The target is the toxin RelG from Mycobacterium tuberculosis: MPYTVRFTTTARRDLHKLPPRILAAVVEFAFGDLSREPLRVGKPLRRELAGTFSARRGTYRLLYRIDDEHTTVVILRVDHRADIYRR

The starting binder is an antibody Fv, with VH and VL each numbered sequentially: VH: EVQLVQSGAEVKKPGSSVKVSCKASGGNFRRYSFSWVRQAPGQGLEWMGVIIPIYDYTNYAQKFQGRVTITADESTSTAYMELSSLRSEDTAVYYCARLGGGVDGFAYWGQGTLVTVSS VL: NFMLTQPHSVSESPGKTVTISCTRSSGSIRRSPVQWYQQRPGSAPTTVIYEDSKRPSGVPDRFSGSIDSSSNSASLTISGLKTEDEADYYCQSYDLDTDVDVFGGGTKLTVL

Structure prediction before any mutation:
């Protein structure tokens, strides 16, 4: 069963700032592989961000948490960078 | 699996229009982006434009602005490209293509549609 | 818009290694990921490299991609050349400023 995908208010604002090509890619990923296998496509974060996950694709990444009780992925932030020097 | 199936070859007269279709299978048509890329005989790939149906977004290469219209019909899962005021230099194979897996790059391509413009 | 410049043709013998360059005319090559497509005559293009260096499933590991910031270019390297590698190769990248896709001019690979 794929997970239901939800965007927080902040994540929706992030989406509206993206270049259209990147927005199209994010939507396809979020409702595709992320929804199907949220533990596989990202990695857990540590320290003050413990309990959240990061999935990186090309020049964008998603910050999300997984609510297993409700089979839901909650997307918290969408970051986009034209410069891919950092990973 | 995802497939993009295009309409058949067409022969057109100068000054007319052509409308090429691209039927997508597999998944949520509305959430995909669809680009059109053409290739004149012996030439390279030339990007024409894109549609992103879920956001009602289109963008066209400046060369084709005013002559190209890209549309989508969600009920039939079909994207369209219409090119007007055809000239002989518009003779080309026209491809539809889309992103895959939320990554950069055209992972899926249609088989191509040859459009020949001749008197 | 920026342009992507490729050599018109390259050739090499079976078993050898070839490298195809793709130079970006303005702005950093690192601003957007670079893809590589293979096109055999009469066929649609297929992806051999995406996001600079990643291979789709089914593409042999003798295909590799890299980025060189100093020359502002991307490269496709094919080792252990086979006659079936004879094709046209195109690089592509997205222009974030104008929201268009840019293709290189293409390179014809001949395997002698």
């Amino acid at each position: 069963m794929p997970y239901t995908v939800r965007f927080t208010t902040t994540a929706r604002r992030d989406l509206h700032k993206l270049p259209p090509r990147i927005l199209a890619a994010v939507v396809e990923f979020a409702f595709g592989d992320l929804s199907r296998e949220p533990l596989r496509v990202g990695k857990p974060l540590r320290r003050e961000l413990a309990g959240t996950f990061s999935a990186r694709r090309g020049t964008y990444r998603l910050l999300y948490r997984i609510d297993d009780e409700h089979t839901t992925v909650v997307i918290l932030r969408v970051d986009h960078r034209a410069d891919i020097y950092r990973r | 699996e995802v497939q993009l199936v295009q309409s058949g070859a067409e022969v057109k007269k100068p000054g007319s229009s052509v409308k090429v279709s691209c039927k997508a299978s597999g998944g949520n048509f509305r959430r995909y982006s669809f680009s059109w890329v053409r290739q004149a005989p012996g030439q390279g790939l030339e990007w024409m434009g894109v549609i992103i149906p879920i956001y009602d977004y289109t963008n066209y290469a400046q060369k084709f602005q005013g002559r190209v219209t890209i549309t989508a019909d969600e009920s039939t899962s079909t994207a369209y490209m219409e090119l007007s005021s055809l000239r002989s230099e518009d003779t080309a194979v026209y491809y539809c293509a889309r992103l895959g897996g939320g990554v950069d790059g055209f992972a899926y391509w249609g088989q191509g549609t040859l459009v020949t413009v001749s008197s | 818009n920026f342009m992507l410049t490729q050599p018109h043709s390259v050739s090499e013998s079976p078993g050898k290694t070839v490298t195809i360059s793709c130079t970006r005319s303005s702005g950093s090559i690192r601003r957007s990921p670079v893809q590589w497509y293979q096109q055999r005559p009469g066929s649609a293009p297929t992806t051999v490299i995406y996001e600079d260096s990643k291979r789709p499933s089914g593409v042999p590991d003798r295909f590799s991609g890299s980025i060189d910031s100093s020359s502002n270019s991307a490269s496709l390297t094919i080792s252990g050349l086979k006659t079936e590698d004879e094709a046209d190769y195109y690089c592509q990248s997205y222009d974030l400023d104008t929201d268009v896709d840019v293709f290189g001019g293409g390179t014809k690979l001949t395997v002698l």

All structures and binding effects described here come from computation rather than measurement.

Predicted affinity for the VH Ser33Trp/VL Arg30Glu/VL Glu51Thr mutant goes down, and the starting design remains the baseline. Originally, VH Ser33 grazes RelG Ala24, VL Arg30 grazes RelG Ala82 to Ile84, and VL Glu51 hydrogen-bonds to the backbone of RelG Gly58. The mutant cannot be placed reliably. Tryptophan may be too large and threonine too short, but the changes are not separated.

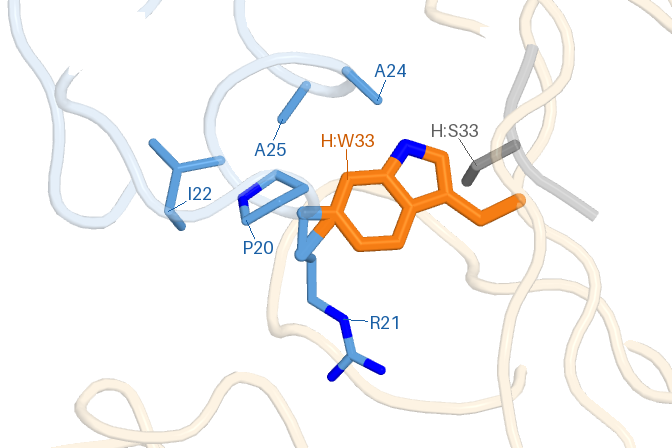
VH Ser33Trp near RelG Pro20, Arg21 and Ala24, with the old side chain gray, the new one orange and target residues blue. Each close-up shows one of several predicted models, with close polar atoms joined by dashes; the text follows the consensus of the predictions, so the two can differ.

Against the target, the VH Leu99Arg/VH Gly101Met/VL Asp101Arg mutant is predicted to perform worse than the baseline. Before the changes, VH Leu99 rests against RelG Arg21 and Ala25, the VH Gly101 backbone bonds to RelG Glu28, and VL Asp101 forms a salt bridge with RelG Arg21. No dependable pose emerges afterward. Introducing arginines around a target arginine plausibly replaces attraction with repulsion.

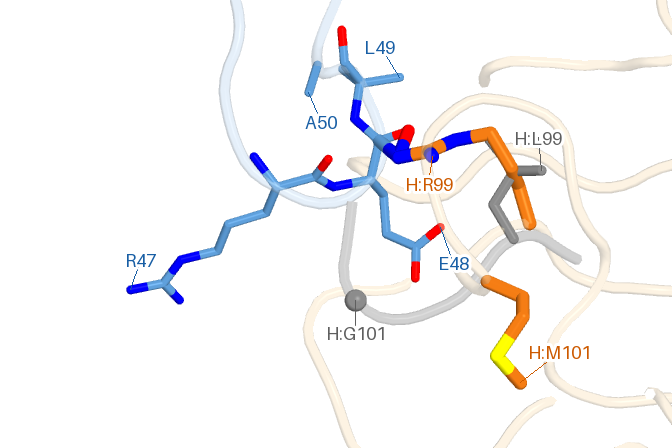
VH Leu99Arg/Gly101Met with RelG Arg47 to Ala50, the old binder overlaid on the new pose.

In silico, the affinity of the VL Glu51His mutant declines relative to the baseline. This CDR-L2 glutamate lies against RelG Gly58 and bonds to its backbone, whereas the histidine model is too uncertain to assign contacts. A flexible carboxylate probably meets that backbone more easily than a ring can.

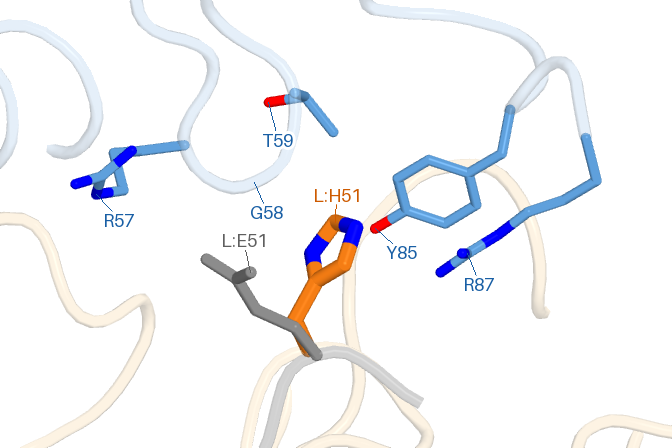
VL Glu51His with RelG Arg57, Gly58, Thr59, Tyr85 and Arg87.

With VH Arg31His/VH Gly105Ala/VL Arg30Gly, the complex is expected to form far more readily, and this mutant becomes the baseline. VH His31 covers RelG Val27 and Phe31 as the arginine did, and VH Ala105, like the glycine, only brushes RelG Arg21. VL position 30 stays peripheral, now near RelG Tyr85. These similar contacts do not explain so large a gain. Reduced positive charge facing an arginine-rich target may contribute.

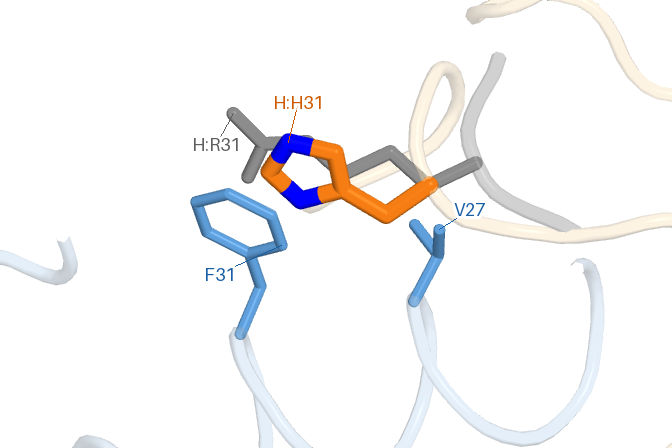
VH Arg31His with RelG Val27 and Phe31.

Predicted affinity for the VH Tyr32Phe/VH Ser33Thr/VL Asp101Glu mutant stays about the same, so the baseline stands. VH Thr33 meets RelG Ala24, Val27 and Glu28 and hydrogen-bonds to the last, while VL Glu101 preserves the bridge to RelG Arg21. However, VH Phe32 largely gives up the tyrosine's contact with RelG Glu28, and VH Gly102 loses its backbone bond to RelG Tyr60. Gains and losses appear to cancel.

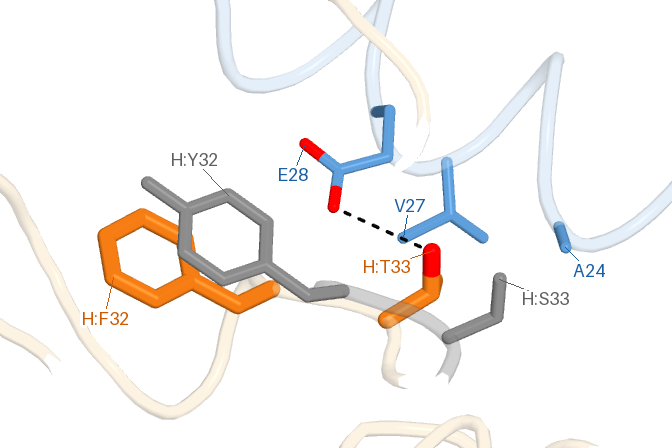
VH Tyr32Phe/Ser33Thr with RelG Ala24, Val27 and Glu28.

On its own, VH Ser33Thr performs worse than the baseline in the model. Where serine skims RelG Ala24, threonine bonds to RelG Glu28 through its backbone only, without the side-chain contacts seen in the preceding mutant. VH Leu99 also comes away from RelG Ala24 and Ala25, and the bond from VH Gly102 to RelG Tyr60 disappears. In this setting the extra methyl group seems to disturb CDR-H3 for little return.

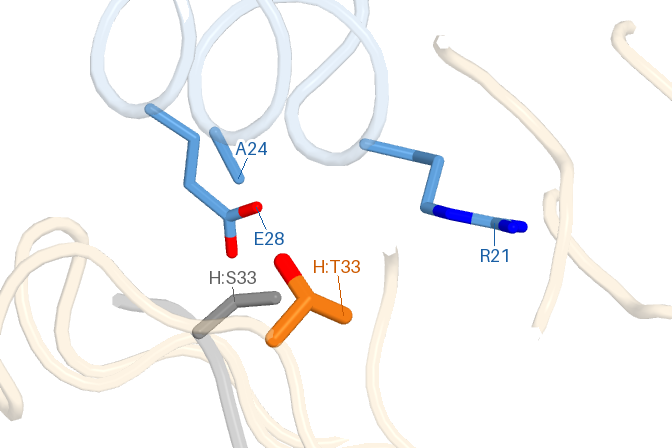
VH Ser33Thr with RelG Arg21, Ala24 and Glu28.

The computed affinity of the VH Leu99Arg/VH Gly102Asp/VL Asp97Tyr mutant falls far below the baseline. Beforehand, VH Leu99 covers RelG Arg21, Ala24 and Ala25, VH Gly102 bonds to RelG Tyr60, and VL Asp97 has no consistent partner. The new pose is unreliable. Both mutants carrying VH Arg99 fare poorly, suggesting that positive charge is unwelcome there, although neither isolates it.

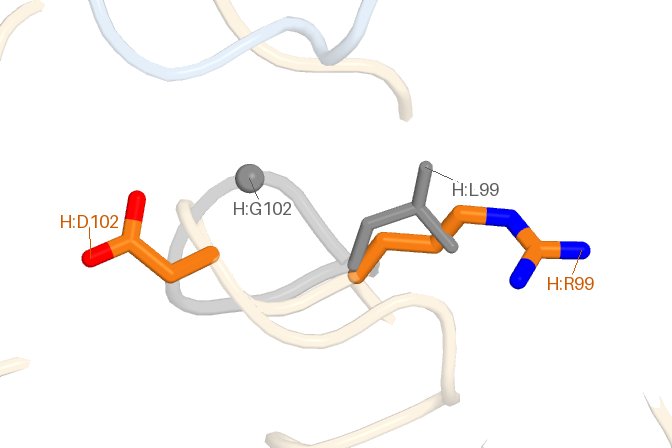
VH Leu99Arg/Gly102Asp, the old binder overlaid on the new pose, with no target residue near enough to draw.

If the binder undergoes VH Tyr32Leu/VH Tyr57Ala/VL Gly30Arg, its complex is predicted to form more readily, and all three changes enter the baseline. The smaller VH residues give up the tyrosines' packing against RelG Glu28 and Pro20, respectively, and VL position 30 still only grazes RelG Tyr85. VH Ser33, however, now settles against RelG Ala24 and bonds to Glu28 through backbone and side chain. Removing bulk may let CDR-H1 seat better on this target helix.

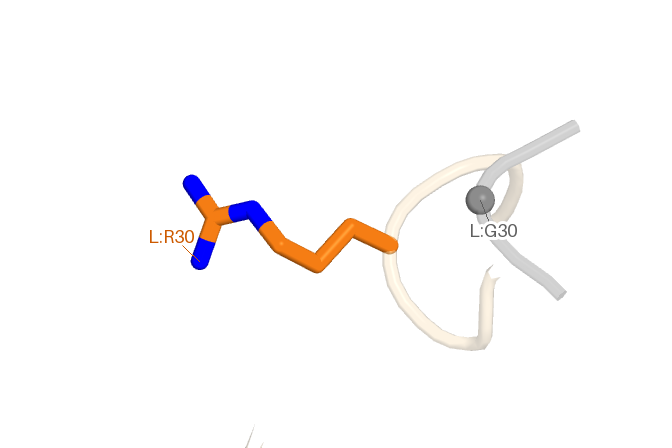
VL Gly30Arg, with no target residue near enough to draw.

Predicted affinity for the VH Leu99Tyr mutant goes down. Leucine spans RelG Arg21, Ala24 and Ala25, whereas tyrosine adds a hydrogen bond to the arginine but no longer covers Ala25. VH Tyr55 also loses contact with RelG Leu15. The small, nonpolar alanines seem better matched by an aliphatic side chain than by a larger ring with a polar tip.

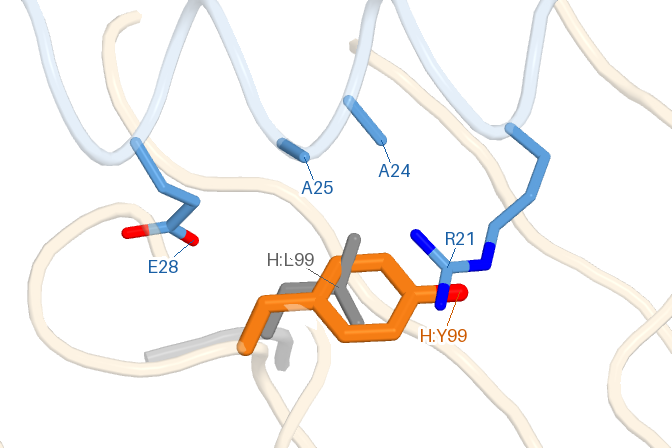
VH Leu99Tyr with RelG Arg21, Ala24, Ala25 and Glu28.

Modelled against the target, the VH Val50Tyr mutant performs worse than the baseline. Valine lightly touches RelG Pro20 and Ala24, and tyrosine only the proline. VH Ser33 loses its packing against RelG Ala24 and its bonds to Glu28, which VH Leu32 and Gly101 engage instead. The bulky ring probably displaces a more favorable arrangement.

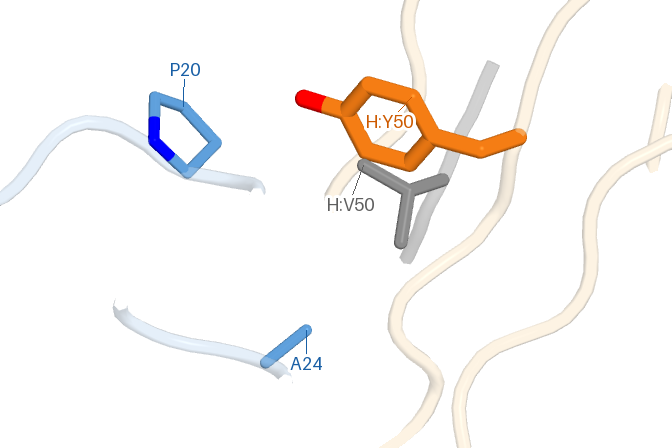
VH Val50Tyr with RelG Pro20 and Ala24.

In silico, the VL Arg30Gly mutant's affinity improves slightly over the baseline, and the change is kept. Either residue only skims RelG Tyr85, but with glycine, VL Arg31 reaches RelG Ala82 and VL Asp52 packs against and hydrogen-bonds to RelG Tyr85. The benefit therefore looks indirect. This reversal also implies that the earlier gain comes from the VH Tyr32Leu/Tyr57Ala pair.

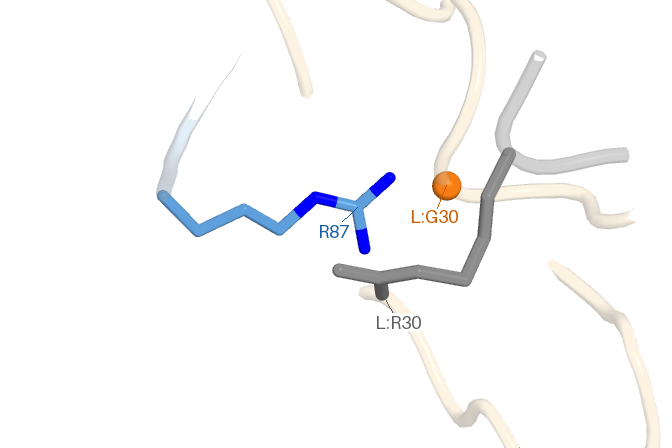
VL Arg30Gly with RelG Arg87.

With VL Asp101Gln, the complex is expected to form far less readily. The CDR-L3 aspartate sits against RelG Arg21 in a salt bridge, and the mutant has no trustworthy binding geometry. Glutamine can still hydrogen-bond but is neutral, which points to negative charge as the important feature here.

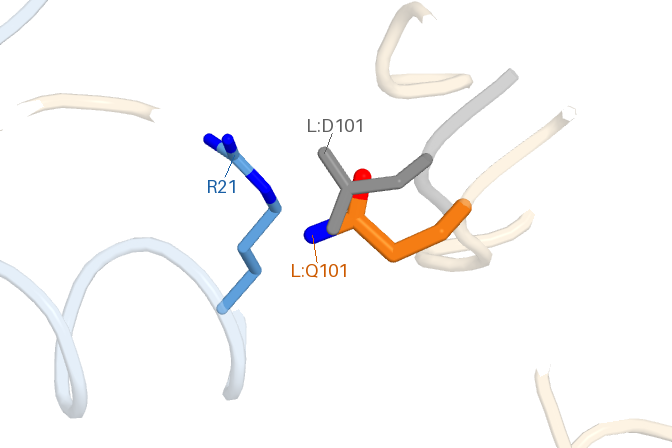
VL Asp101Gln with RelG Arg21.

Predicted affinity for the VL Asp52Ile mutant drops. Isoleucine retains the aspartate's packing against RelG Tyr85 but cannot make its hydrogen bond. Across the interface, VH Ser33 again releases RelG Ala24 and Glu28. Either loss may account for the decline, which a new backbone bond between VL Arg31 and RelG Asp83 does not offset.

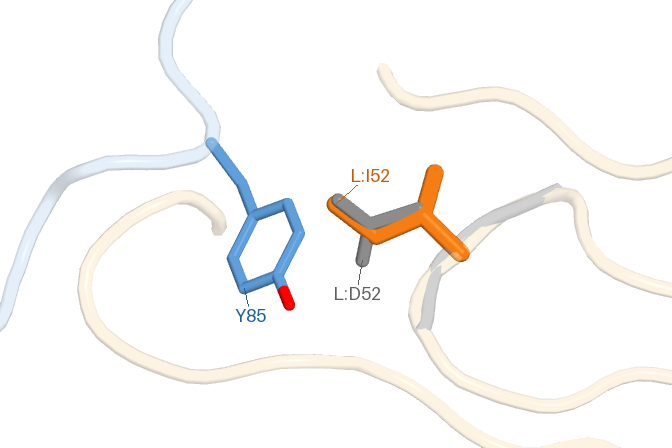
VL Asp52Ile with RelG Tyr85, the old binder overlaid on the new pose.

In the current background, VH Ser33Thr is predicted to perform better than the baseline and is carried forward. Threonine keeps the serine's contact with RelG Ala24 and its bonds to Glu28, and adds packing against RelG Val27 and Glu28. The baseline in which this same change is unfavorable differs only in having tyrosines at VH positions 32 and 57. Their replacement apparently seats residue 33 so that a methyl group can extend an existing fit.

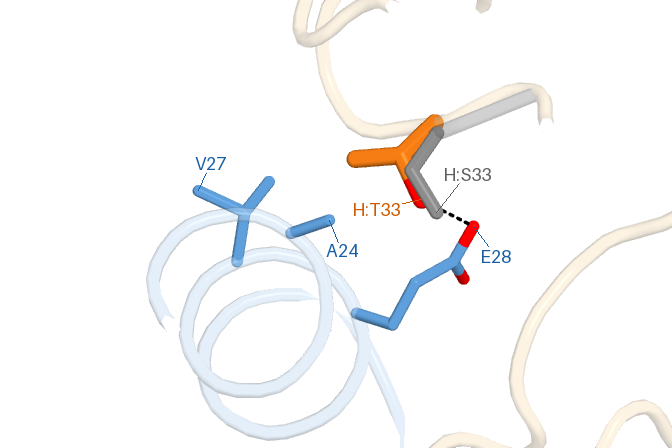
VH Ser33Thr with RelG Ala24, Val27 and Glu28.

The computed affinity of the VL Leu96Tyr mutant is on par with the baseline, which is retained. Leucine contacts RelG Thr59 and Ala82, while tyrosine reaches RelG Pro19, Ile22, His80 and Ala82 and hydrogen-bonds to Thr59. Meanwhile, VH Ile52 lifts off RelG Pro20 and Val27, so the broader VL footprint may come at the expense of VH.

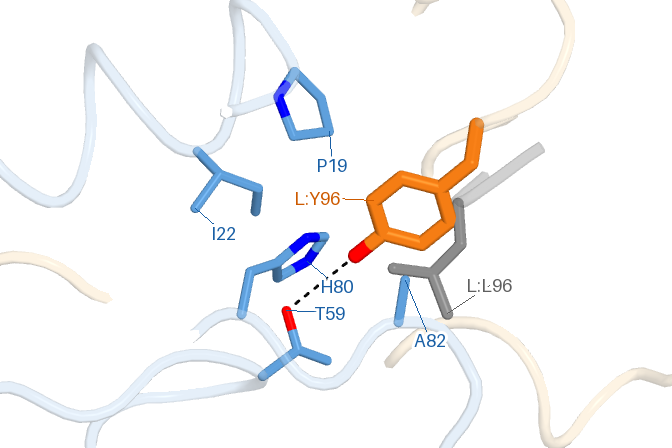
VL Leu96Tyr with RelG Pro19, Ile22, Thr59, His80 and Ala82.

If the binder undergoes VL Asp101Glu, its complex is predicted to form about as readily, and aspartate stays in the baseline. Glutamate reproduces both the packing and the salt bridge with RelG Arg21. Since the similarly sized glutamine fares far worse, charge appears to matter more than length at this position.

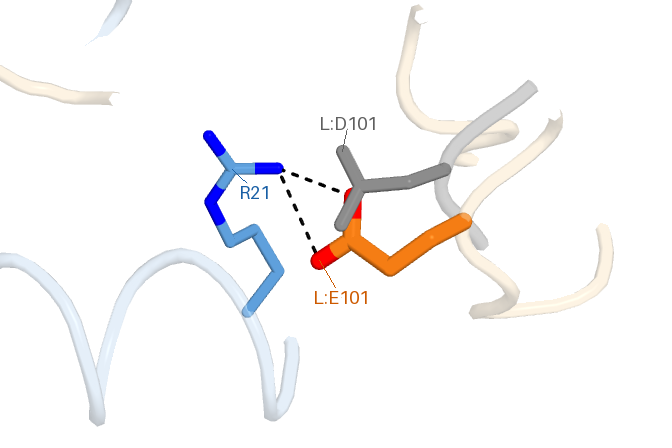
VL Asp101Glu with RelG Arg21.

Predicted affinity for the VH Thr58Leu/VH Arg98Asn/VL Ser32Ile mutant goes down sharply. VH position 58 and VL position 32 make only glancing contacts before and after. VH Asn98 reduces the salt bridge with RelG Glu28 to a hydrogen bond, and VH Asp104 loses its bridge to RelG Arg21. The lost charge pairing is the likeliest cause, though no change is tested alone.

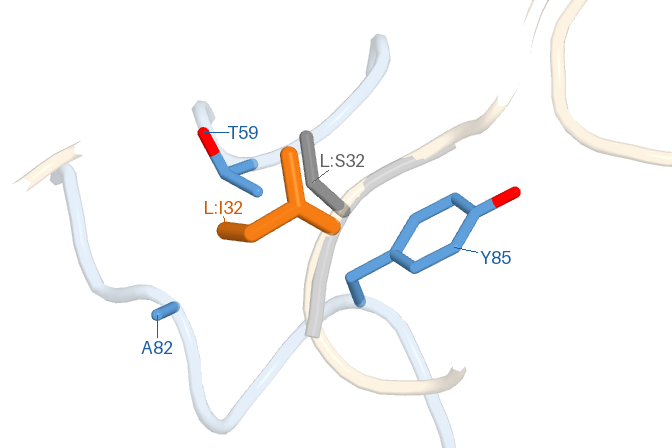
VL Ser32Ile with RelG Thr59, Ala82 and Tyr85.

In the model, the VH Leu32Phe mutant performs slightly worse than the baseline. Both side chains merely brush RelG Glu28, so the ring gains nothing locally. Elsewhere, VL Asp52 and Ile67 switch from RelG Arg87 to Arg86. These contacts offer no clear reason for the small decline.

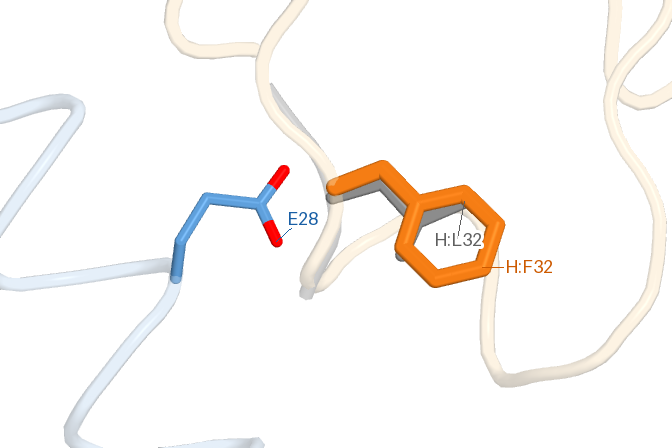
VH Leu32Phe with RelG Glu28.

In silico, the VL Tyr94Gln mutant's affinity improves slightly over the baseline, and the change is kept. Tyrosine lies against RelG Arg21 and Ile22, and glutamine against the arginine alone. VL Asp52 and Ile67 also lose their contacts with RelG Arg87. The modest gain is not explained by these losses, although a slimmer side chain may ease crowding around RelG Arg21.

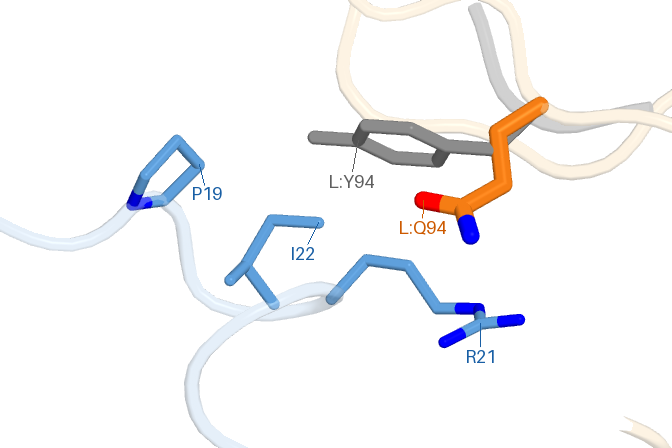
VL Tyr94Gln with RelG Pro19, Arg21 and Ile22.

The best design overall carries VH Arg31His/Tyr32Leu/Ser33Thr/Tyr57Ala/Gly105Ala and VL Arg30Gly/Tyr94Gln. It is predicted to bind far better than the starting Fv, and its interface is modelled with confidence.

Its sequence is: VH: EVQLVQSGAEVKKPGSSVKVSCKASGGNFRHLTFSWVRQAPGQGLEWMGVIIPIYDATNYAQKFQGRVTITADESTSTAYMELSSLRSEDTAVYYCARLGGGVDAFAYWGQGTLVTVSS VL: NFMLTQPHSVSESPGKTVTISCTRSSGSIGRSPVQWYQQRPGSAPTTVIYEDSKRPSGVPDRFSGSIDSSSNSASLTISGLKTEDEADYYCQSQDLDTDVDVFGGGTKLTVL

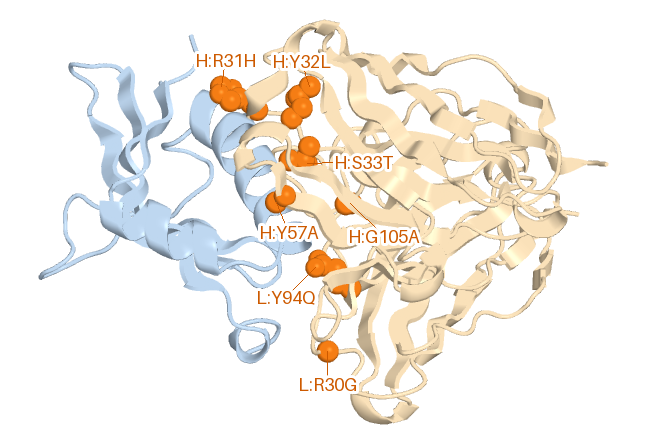
The whole final complex, with RelG pale blue, the Fv pale orange and side chains that differ from the start as orange spheres.

Taken together, the predictions favor a binder that complements the charges of RelG Arg21 and Glu28 and covers the nonpolar helix surface between them. RelG Arg21 calls for an acid at VL position 101, where aspartate and glutamate serve about equally. RelG Glu28 pairs with VH Arg98 and hydrogen-bonds to a small hydroxyl-bearing residue at VH position 33, preferably threonine once VH Leu32 and Ala57 are in place. VH Leu99 suits RelG Ala24 and Ala25, while VH Ile52, Tyr55 and His31 supply aliphatic and aromatic cover for RelG Pro20, Leu23, Val27 and Phe31.

On the VL side, the models favor the acids Glu51 and Asp52, which bond to the RelG Gly58 backbone and to RelG Tyr85 and Arg86, with slight preferences for glycine at VL position 30 and glutamine at VL position 94. They disfavor neutralizing the VL acids at positions 51, 52 and 101, and placing tyrosine at VH position 50 or 99. Combined changes also argue against adding arginines near RelG Arg21 or removing VH Arg98. Larger side chains offer no assured gain in predicted affinity, even when they add contacts, and are best avoided where they loosen the fit of VH along the target helix.